User: The target is a farnesol dehydrogenase-like protein from Endopterygota.

Target sequence: MVLSMSRFAGKVAVVTGASSGIGAAIVEKLVENGLIVAGVARRSEIIEECAKKYAGKKGKLHAVKADMSKEEDVIRAFKWIESNLGPIHVLVNNAGYATMGGLTDGKTEEWRKTLDLNIISLCVATREAVRLMRANKVNGHIIHINSIFGHQVTTHTWNIYPASKYAVTALTETLRQELNALGCKIKITSVSPGLVATEMTTKNKNAPPDTKAFLAKLPILQPEDIADGICYALSTPEHVQVHELTIQPL

Starting nanobody, numbered sequentially: EVQLVESGGGLVQPGGSLRLSCAASGFTTDATLESWVRQAPGKGLEWVSYIWGINGRINYADSVKGRFTISRDNSKNTLYLQMNSLRAEDTASYYCARIIFGMSDTVVWGQGTLVTVSS

Computed backbone of the complex, before any changes:
């Protein structure tokens, strides 16, 4: 199997949730591989700053402001991207939401927000990407950033969040079967990270100073580990489709 | 809300032993990572030991291997650190920290308990 990013060099990729964590690492890897990346976020200022550091690189980063929970924003963003950057070849659905809580005492609005962003917004973005890829006869690739919680439940702390990621697992296979029935050569991959050293929120005032330095020393996954997995999936020959890539710390 | 309360610190002579406890209350769960972290006076944070919630794997800092033992009692939702053969350099505030996996990982800290190893 010969791995190469060459079929996507110079092509347009859309990355949602691009401002930090796994999304930012994905953007960096795609830009390094020569893709034109549309980084989509509700607040685009962070992405605009990141774009400056890529000046002179093979690829480029463009900030695209959109609230992924609003269908009209998503449709407008995809239209703008195609019109201004070119045909979309890659979609990375990375935007997501979760809060701590229980199913016995949770707030319905937080549950709706979780399902809206993790399921509905992912479906809307995927629909627009597939429509545009088909219209442009692009044999593209869609990546869903899933979770180990899309395959197992190991804690009750995150209430509805694992349910939303199990839905992503199901949506991945449903889309694959639909694309096959349509005769499409568009690939779909689910990437399921375990614990990744991303931005962490301290829940109480007891935290000692320098908590970020402590967390950086833990032997857990880094965002770059996930981004490398995505690059592996994208670099496979056109006849090869990675269905699922589960990545956990040793 | 999850709250962590450490206990068991105090003054001890070199070569002595202490057992620290960290009781969790409120939202009880199998955390992704449960850990002990210490901060010596005027120094930065140093992880001491941790337990992975999903598989039970245990890790120790090299400075404490063979002397400290981390364990937990699920029925009491309590994390322990058994500290043997204590040395002056083990003097620190000891914190328990619990990491709960999610889209934004959440860290909950205890208030800390002071361990002083002195003649």

Advisor: Every structure here, and every gain, loss or neutral effect, is a computational estimate rather than a measurement.

User: Is the first step, nanobody mutations p.Thr29Asp, p.Ala31Val, p.Asp105Thr and p.Val107Glu, predicted to be an improvement?

Advisor: Yes, an improvement, and it becomes the template, the best design so far. In CDR1, Asp29 gives up threonine's faint contacts, while Val31 reaches the target's Thr155, Trp158 and Leu195, which alanine did not. In CDR3, Thr105 adds hydrogen bonds to the backbone of target Thr198 and Glu199. Glu107 shifts the backbone pairing from target Thr201 and Lys203 to Thr202 and Asn204, and bonds to Thr211. No single mutation can take the credit.

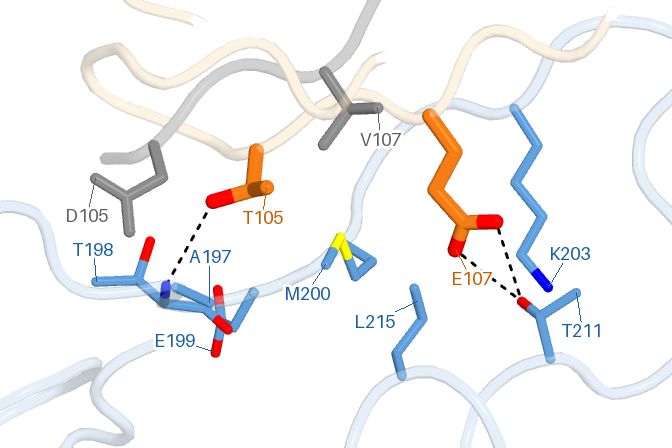
Mutations p.Val107Glu and p.Asp105Thr near target Thr198, Glu199 and Thr211, with old side chains gray, new ones orange and target residues blue. Each close-up shows one of several predicted models, with close polar atoms joined by dashes; the text goes by what most predictions agree on, which may be fewer bonds.

User: Should p.Asp30Ser with p.Phe101Ile be avoided?

Advisor: Not necessarily; the prediction is neutral, so the template stays. Ser30 loses aspartate's hydrogen bond to target Thr155. CDR3's Phe101 lies against target Leu195, Val196 and Ile220, whereas isoleucine keeps only Ile220. Remaining hydrophobic may be enough on this nonpolar patch.

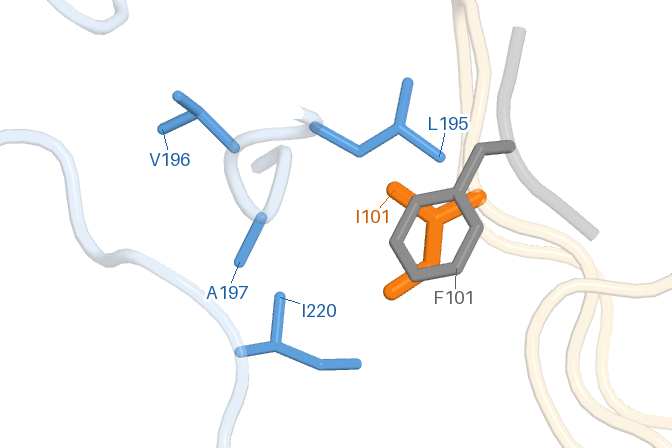
Mutation p.Phe101Ile beside target Leu195, Val196 and Ile220.

User: Tell me if p.Asp29Trp, p.Phe101Gln, p.Glu107Asn and p.Val108Met compromise binding.

Advisor: Yes, predicted binding is severely compromised, and the template stands. The variant cannot be placed reliably, so its contacts are unknown. Polar glutamine may suit Phe101's hydrophobic patch poorly, but the other mutations could also be responsible.

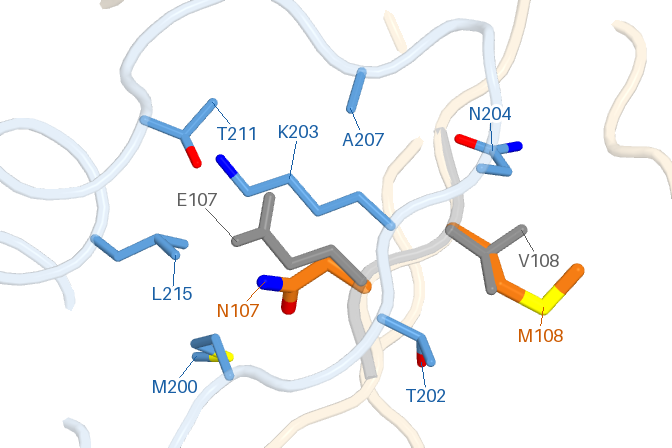
Mutations p.Glu107Asn and p.Val108Met laid onto the earlier design's pose, near target Lys203, Asn204 and Thr211.

User: Do p.Ile54Gly, p.Ser104Asn, p.Thr105Val and p.Val108Tyr improve on the template?

Advisor: No, they are a large predicted setback and are dropped. With no trustworthy pose, only the old contacts offer clues. Glycine removes the CDR2 side chain that meets target Phe149 and Thr154. The hydroxyls at 104 and 105 also go, where the template hydrogen-bonds to target Thr201 and Thr198.

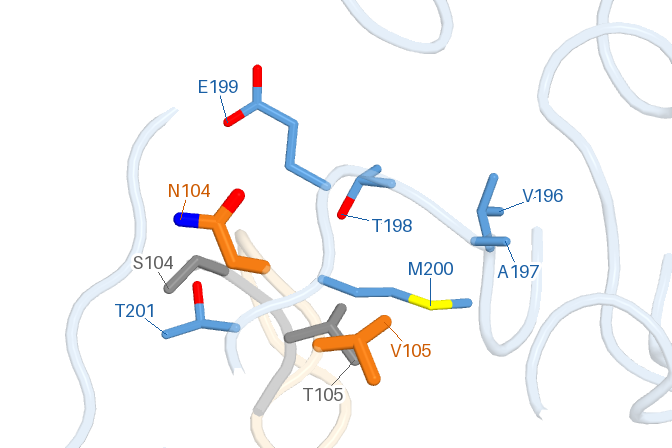
Mutations p.Thr105Val and p.Ser104Asn beside target Thr198, Glu199 and Thr201.

User: Should p.Gly102Val with p.Glu107Tyr be avoided?

Advisor: Yes, predicted binding drops sharply, so the template is unchanged. No dependable pose emerges. Gly102 only brushes target Trp158, but its flexibility may let CDR3 turn. Alternatively, tyrosine may be too bulky where Glu107 fits against target Thr211 and Leu215.

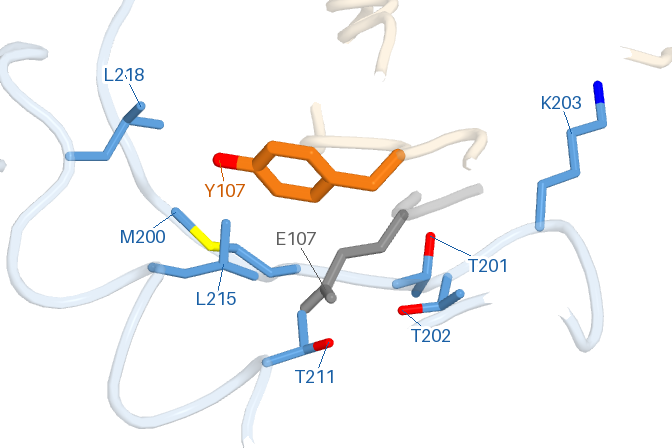
Mutation p.Glu107Tyr near target Lys203, Thr211 and Leu215.

User: Tell me if p.Asp29Thr, p.Val31Ala, p.Met103Phe and p.Glu107Val compromise binding.

Advisor: Yes, predicted binding is weaker, and none is carried forward. Position 29 has no stable contact either way. Ala31 loses valine's contacts with target Thr155 and Leu195 and hardly reaches Trp158, a plausible cost. Phe103 adds target Tyr97 to methionine's Ala98 contact. Val107 loses the bond to target Thr211 and restores the original backbone pairing. Their effects cannot be separated.

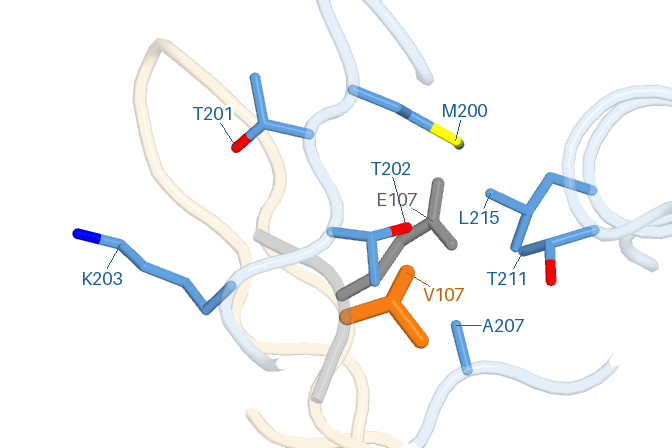
Mutation p.Glu107Val near target Thr201, Lys203 and Leu215.

User: Is p.Tyr50Leu with p.Phe101Arg an improvement?

Advisor: No, it is predicted to be far worse, and the template remains. The binder's placement is too uncertain to read. Leucine replaces the CDR2 ring resting on target Pro219, and arginine brings a charge to the site by target Leu195 and Val196. The latter echoes the glutamine variant, though neither is isolated.

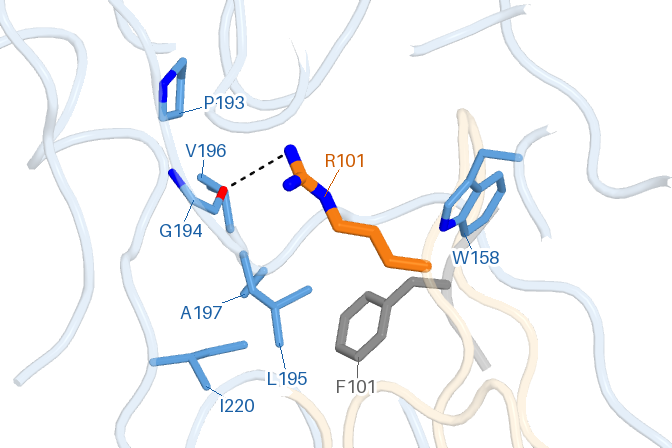
Mutation p.Phe101Arg near target Leu195, Val196 and Ile220.

User: Should p.Asp30Ile, p.Ser104Asp, p.Thr105Ser and p.Glu107Ile be avoided?

Advisor: As a set, yes; predicted binding drops, so the template holds. Ile30 trades a hydrogen bond to target Thr155 for contact with Met100 and Thr157. Asp104 loses serine's bond to target Thr201, while Ser105 keeps much of threonine's role. Ile107 lacks glutamate's contacts with target Thr211 and Leu215. Together, these losses may outweigh the gains.

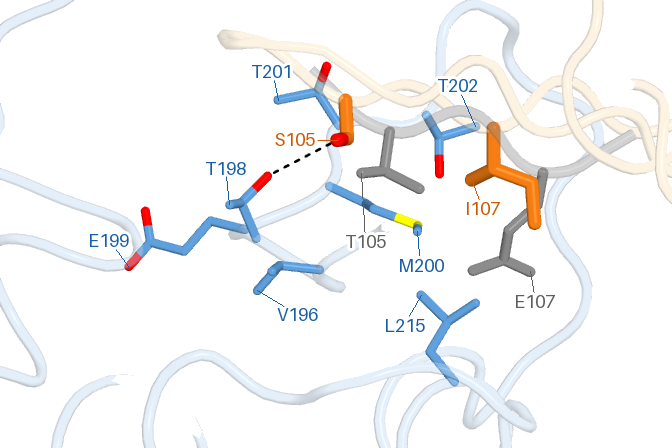
Mutations p.Glu107Ile and p.Thr105Ser near target Thr198, Thr201 and Leu215.

User: Tell me if p.Asp30Tyr, p.Asn59Leu, p.Met103Trp and p.Val108Asn compromise binding.

Advisor: No, predicted binding is intact but no better, so the template stays. Trp103 spreads across target Gly96, Tyr97 and Ala98, where methionine meets just Ala98. Tyr30 exchanges the bond to target Thr155 for contact with Thr157, and binder Val31 loses target Trp158 and Leu195. Positions 59 and 108 have little contact before or after. Gains and losses may cancel.

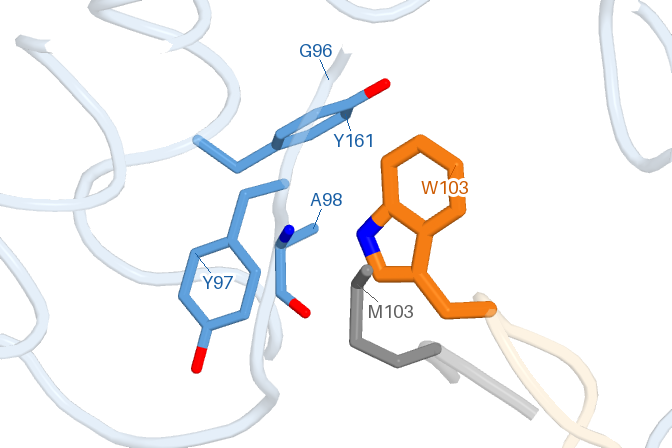
Mutation p.Met103Trp beside target Gly96, Tyr97 and Ala98.

User: Does p.Arg57Tyr with p.Gly102Asp improve on the template?

Advisor: No, it is a predicted step backward and is set aside. CDR2's Arg57 only grazes target Pro249 and Leu250, and tyrosine finds no steady partner. Asp102, like glycine, just skims target Trp158. These contacts explain little, though both variants that replace Gly102 fare worse, suggesting that the loop benefits from glycine.

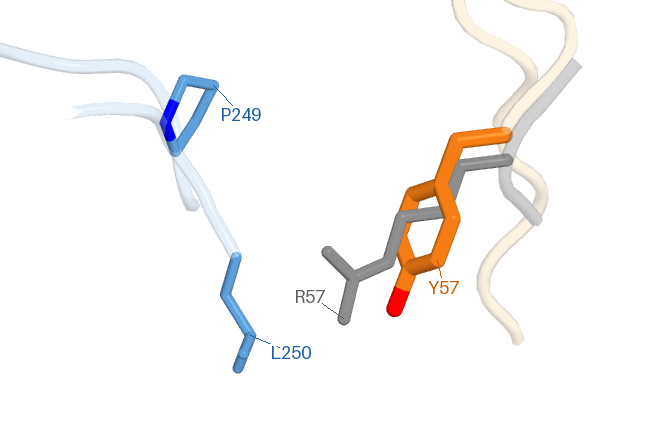
Mutation p.Arg57Tyr near target Pro249 and Leu250.

User: Should p.Ile54Val with p.Met103Leu be avoided?

Advisor: Not necessarily; the pair is computed to be neutral, leaving the template in place. Val54 loses target Phe149 and scarcely reaches Thr154, while Leu103 loosens the contact with target Ala98. Both sites seem to tolerate a somewhat shorter hydrophobic side chain.

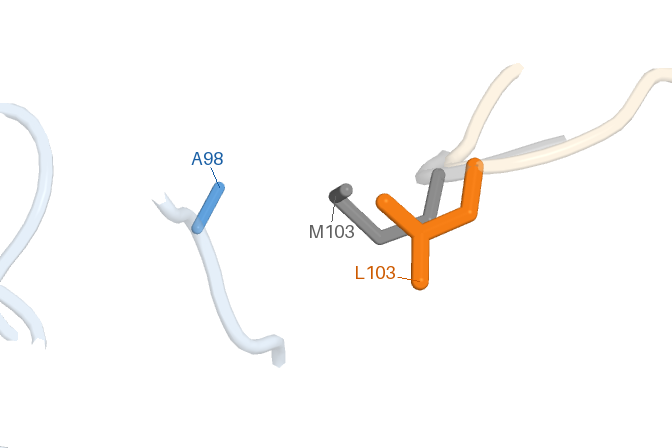
Mutation p.Met103Leu beside target Ala98.

User: Tell me if p.Arg57Asn with p.Glu107Val compromises binding.

Advisor: It doesn't; it greatly strengthens predicted binding and becomes the template. Asn57 gives up arginine's faint contacts. Val107 swaps glutamate's arrangement for backbone bonds to target Thr201 and Lys203, still touching Leu215. Elsewhere, binder Asp30 gains a bond to the backbone of target His156, and binder Val2 meets target Lys203. Valine suits a strand-like backbone and a leucine neighbor, but it also appears in an earlier, weaker variant, so the credit belongs to this pair in this background.

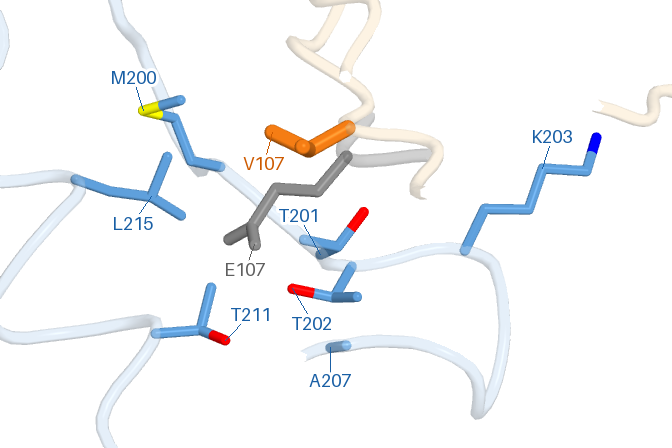
Mutation p.Glu107Val beside target Thr201, Lys203 and Leu215.

User: Is p.Tyr50Gln with p.Ser104Lys an improvement?

Advisor: Yes, a predicted improvement, and this is the new template. Where Tyr50 leans on target Pro219, glutamine's amide hydrogen-bonds to its backbone. Binder Asn59 also gains a bond to the backbone of target Leu250. Lys104, like serine in the preceding template, only brushes target Thr198 and Glu199. The contacts point toward Gln50, although it is never tried alone.

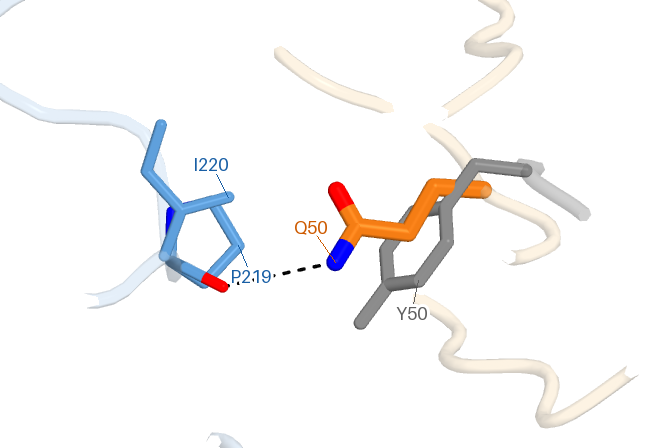
Mutation p.Tyr50Gln beside target Pro219 and Ile220.

User: Should p.Phe101Asp with p.Lys104Arg be avoided?

Advisor: Yes, predicted binding drops steeply, and the template is kept. Asp101 retains target Leu195 and makes a backbone bond to Trp158, but loses Val196. Arg104 remains peripheral. Binder Asp30 also loses its hydrogen bonds to target Thr155 and His156. A charge on the hydrophobic patch is the likelier cause, consistent with the glutamine and arginine variants at 101.

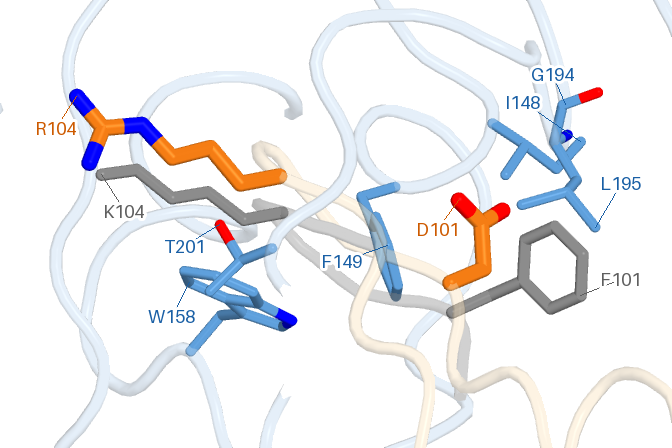
Mutations p.Phe101Asp and p.Lys104Arg, with the old binder laid onto the new pose, near target Trp158, Leu195 and Thr201.

User: Which design is best overall?

Advisor: The current template, predicted to be far better than the start, with a confidently modelled interface. It carries p.Thr29Asp, p.Ala31Val, p.Tyr50Gln, p.Arg57Asn, p.Ser104Lys and p.Asp105Thr, with the original valine back at 107.

Final sequence: EVQLVESGGGLVQPGGSLRLSCAASGFTDDVTLESWVRQAPGKGLEWVSQIWGINGNINYADSVKGRFTISRDNSKNTLYLQMNSLRAEDTASYYCARIIFGMKTTVVWGQGTLVTVSS

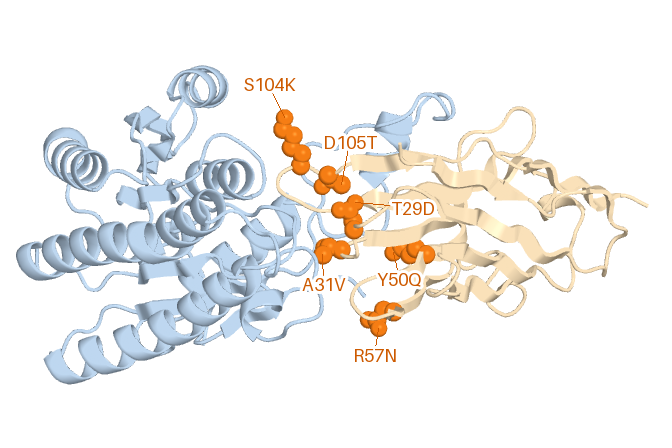
The whole final complex, with the target pale blue, the binder pale orange and side chains that differ from the start as orange spheres.

User: What does this target want from a binder?

Advisor: The predictions favor a CDR3 that pairs backbone to backbone with the target's loop from Thr198 to Asn206, through binder Thr105, Val107 and the adjoining Trp109. They favor a small hydroxyl side chain at 105 and a compact hydrophobic one at 107.

Around target Phe149 and Leu195, they favor nonpolar binder residues: Val31, Trp52, Ile54 and Phe101. Framework Val37, Leu45, Trp47 and Trp109 cover target Phe214, though none is varied here. Polar groups fit where they find partners, with binder Asp30 at target Thr155 to Thr157 and binder Gln50 at the backbone of target Pro219. Binder position 103 appears to accept hydrophobic side chains of varied size.

The predictions disfavor polar or charged residues at 101 and, more tentatively, replacing Gly102, stripping the side chain from 54 or placing a bulky ring at 107. Each of these warnings rests on combined mutations.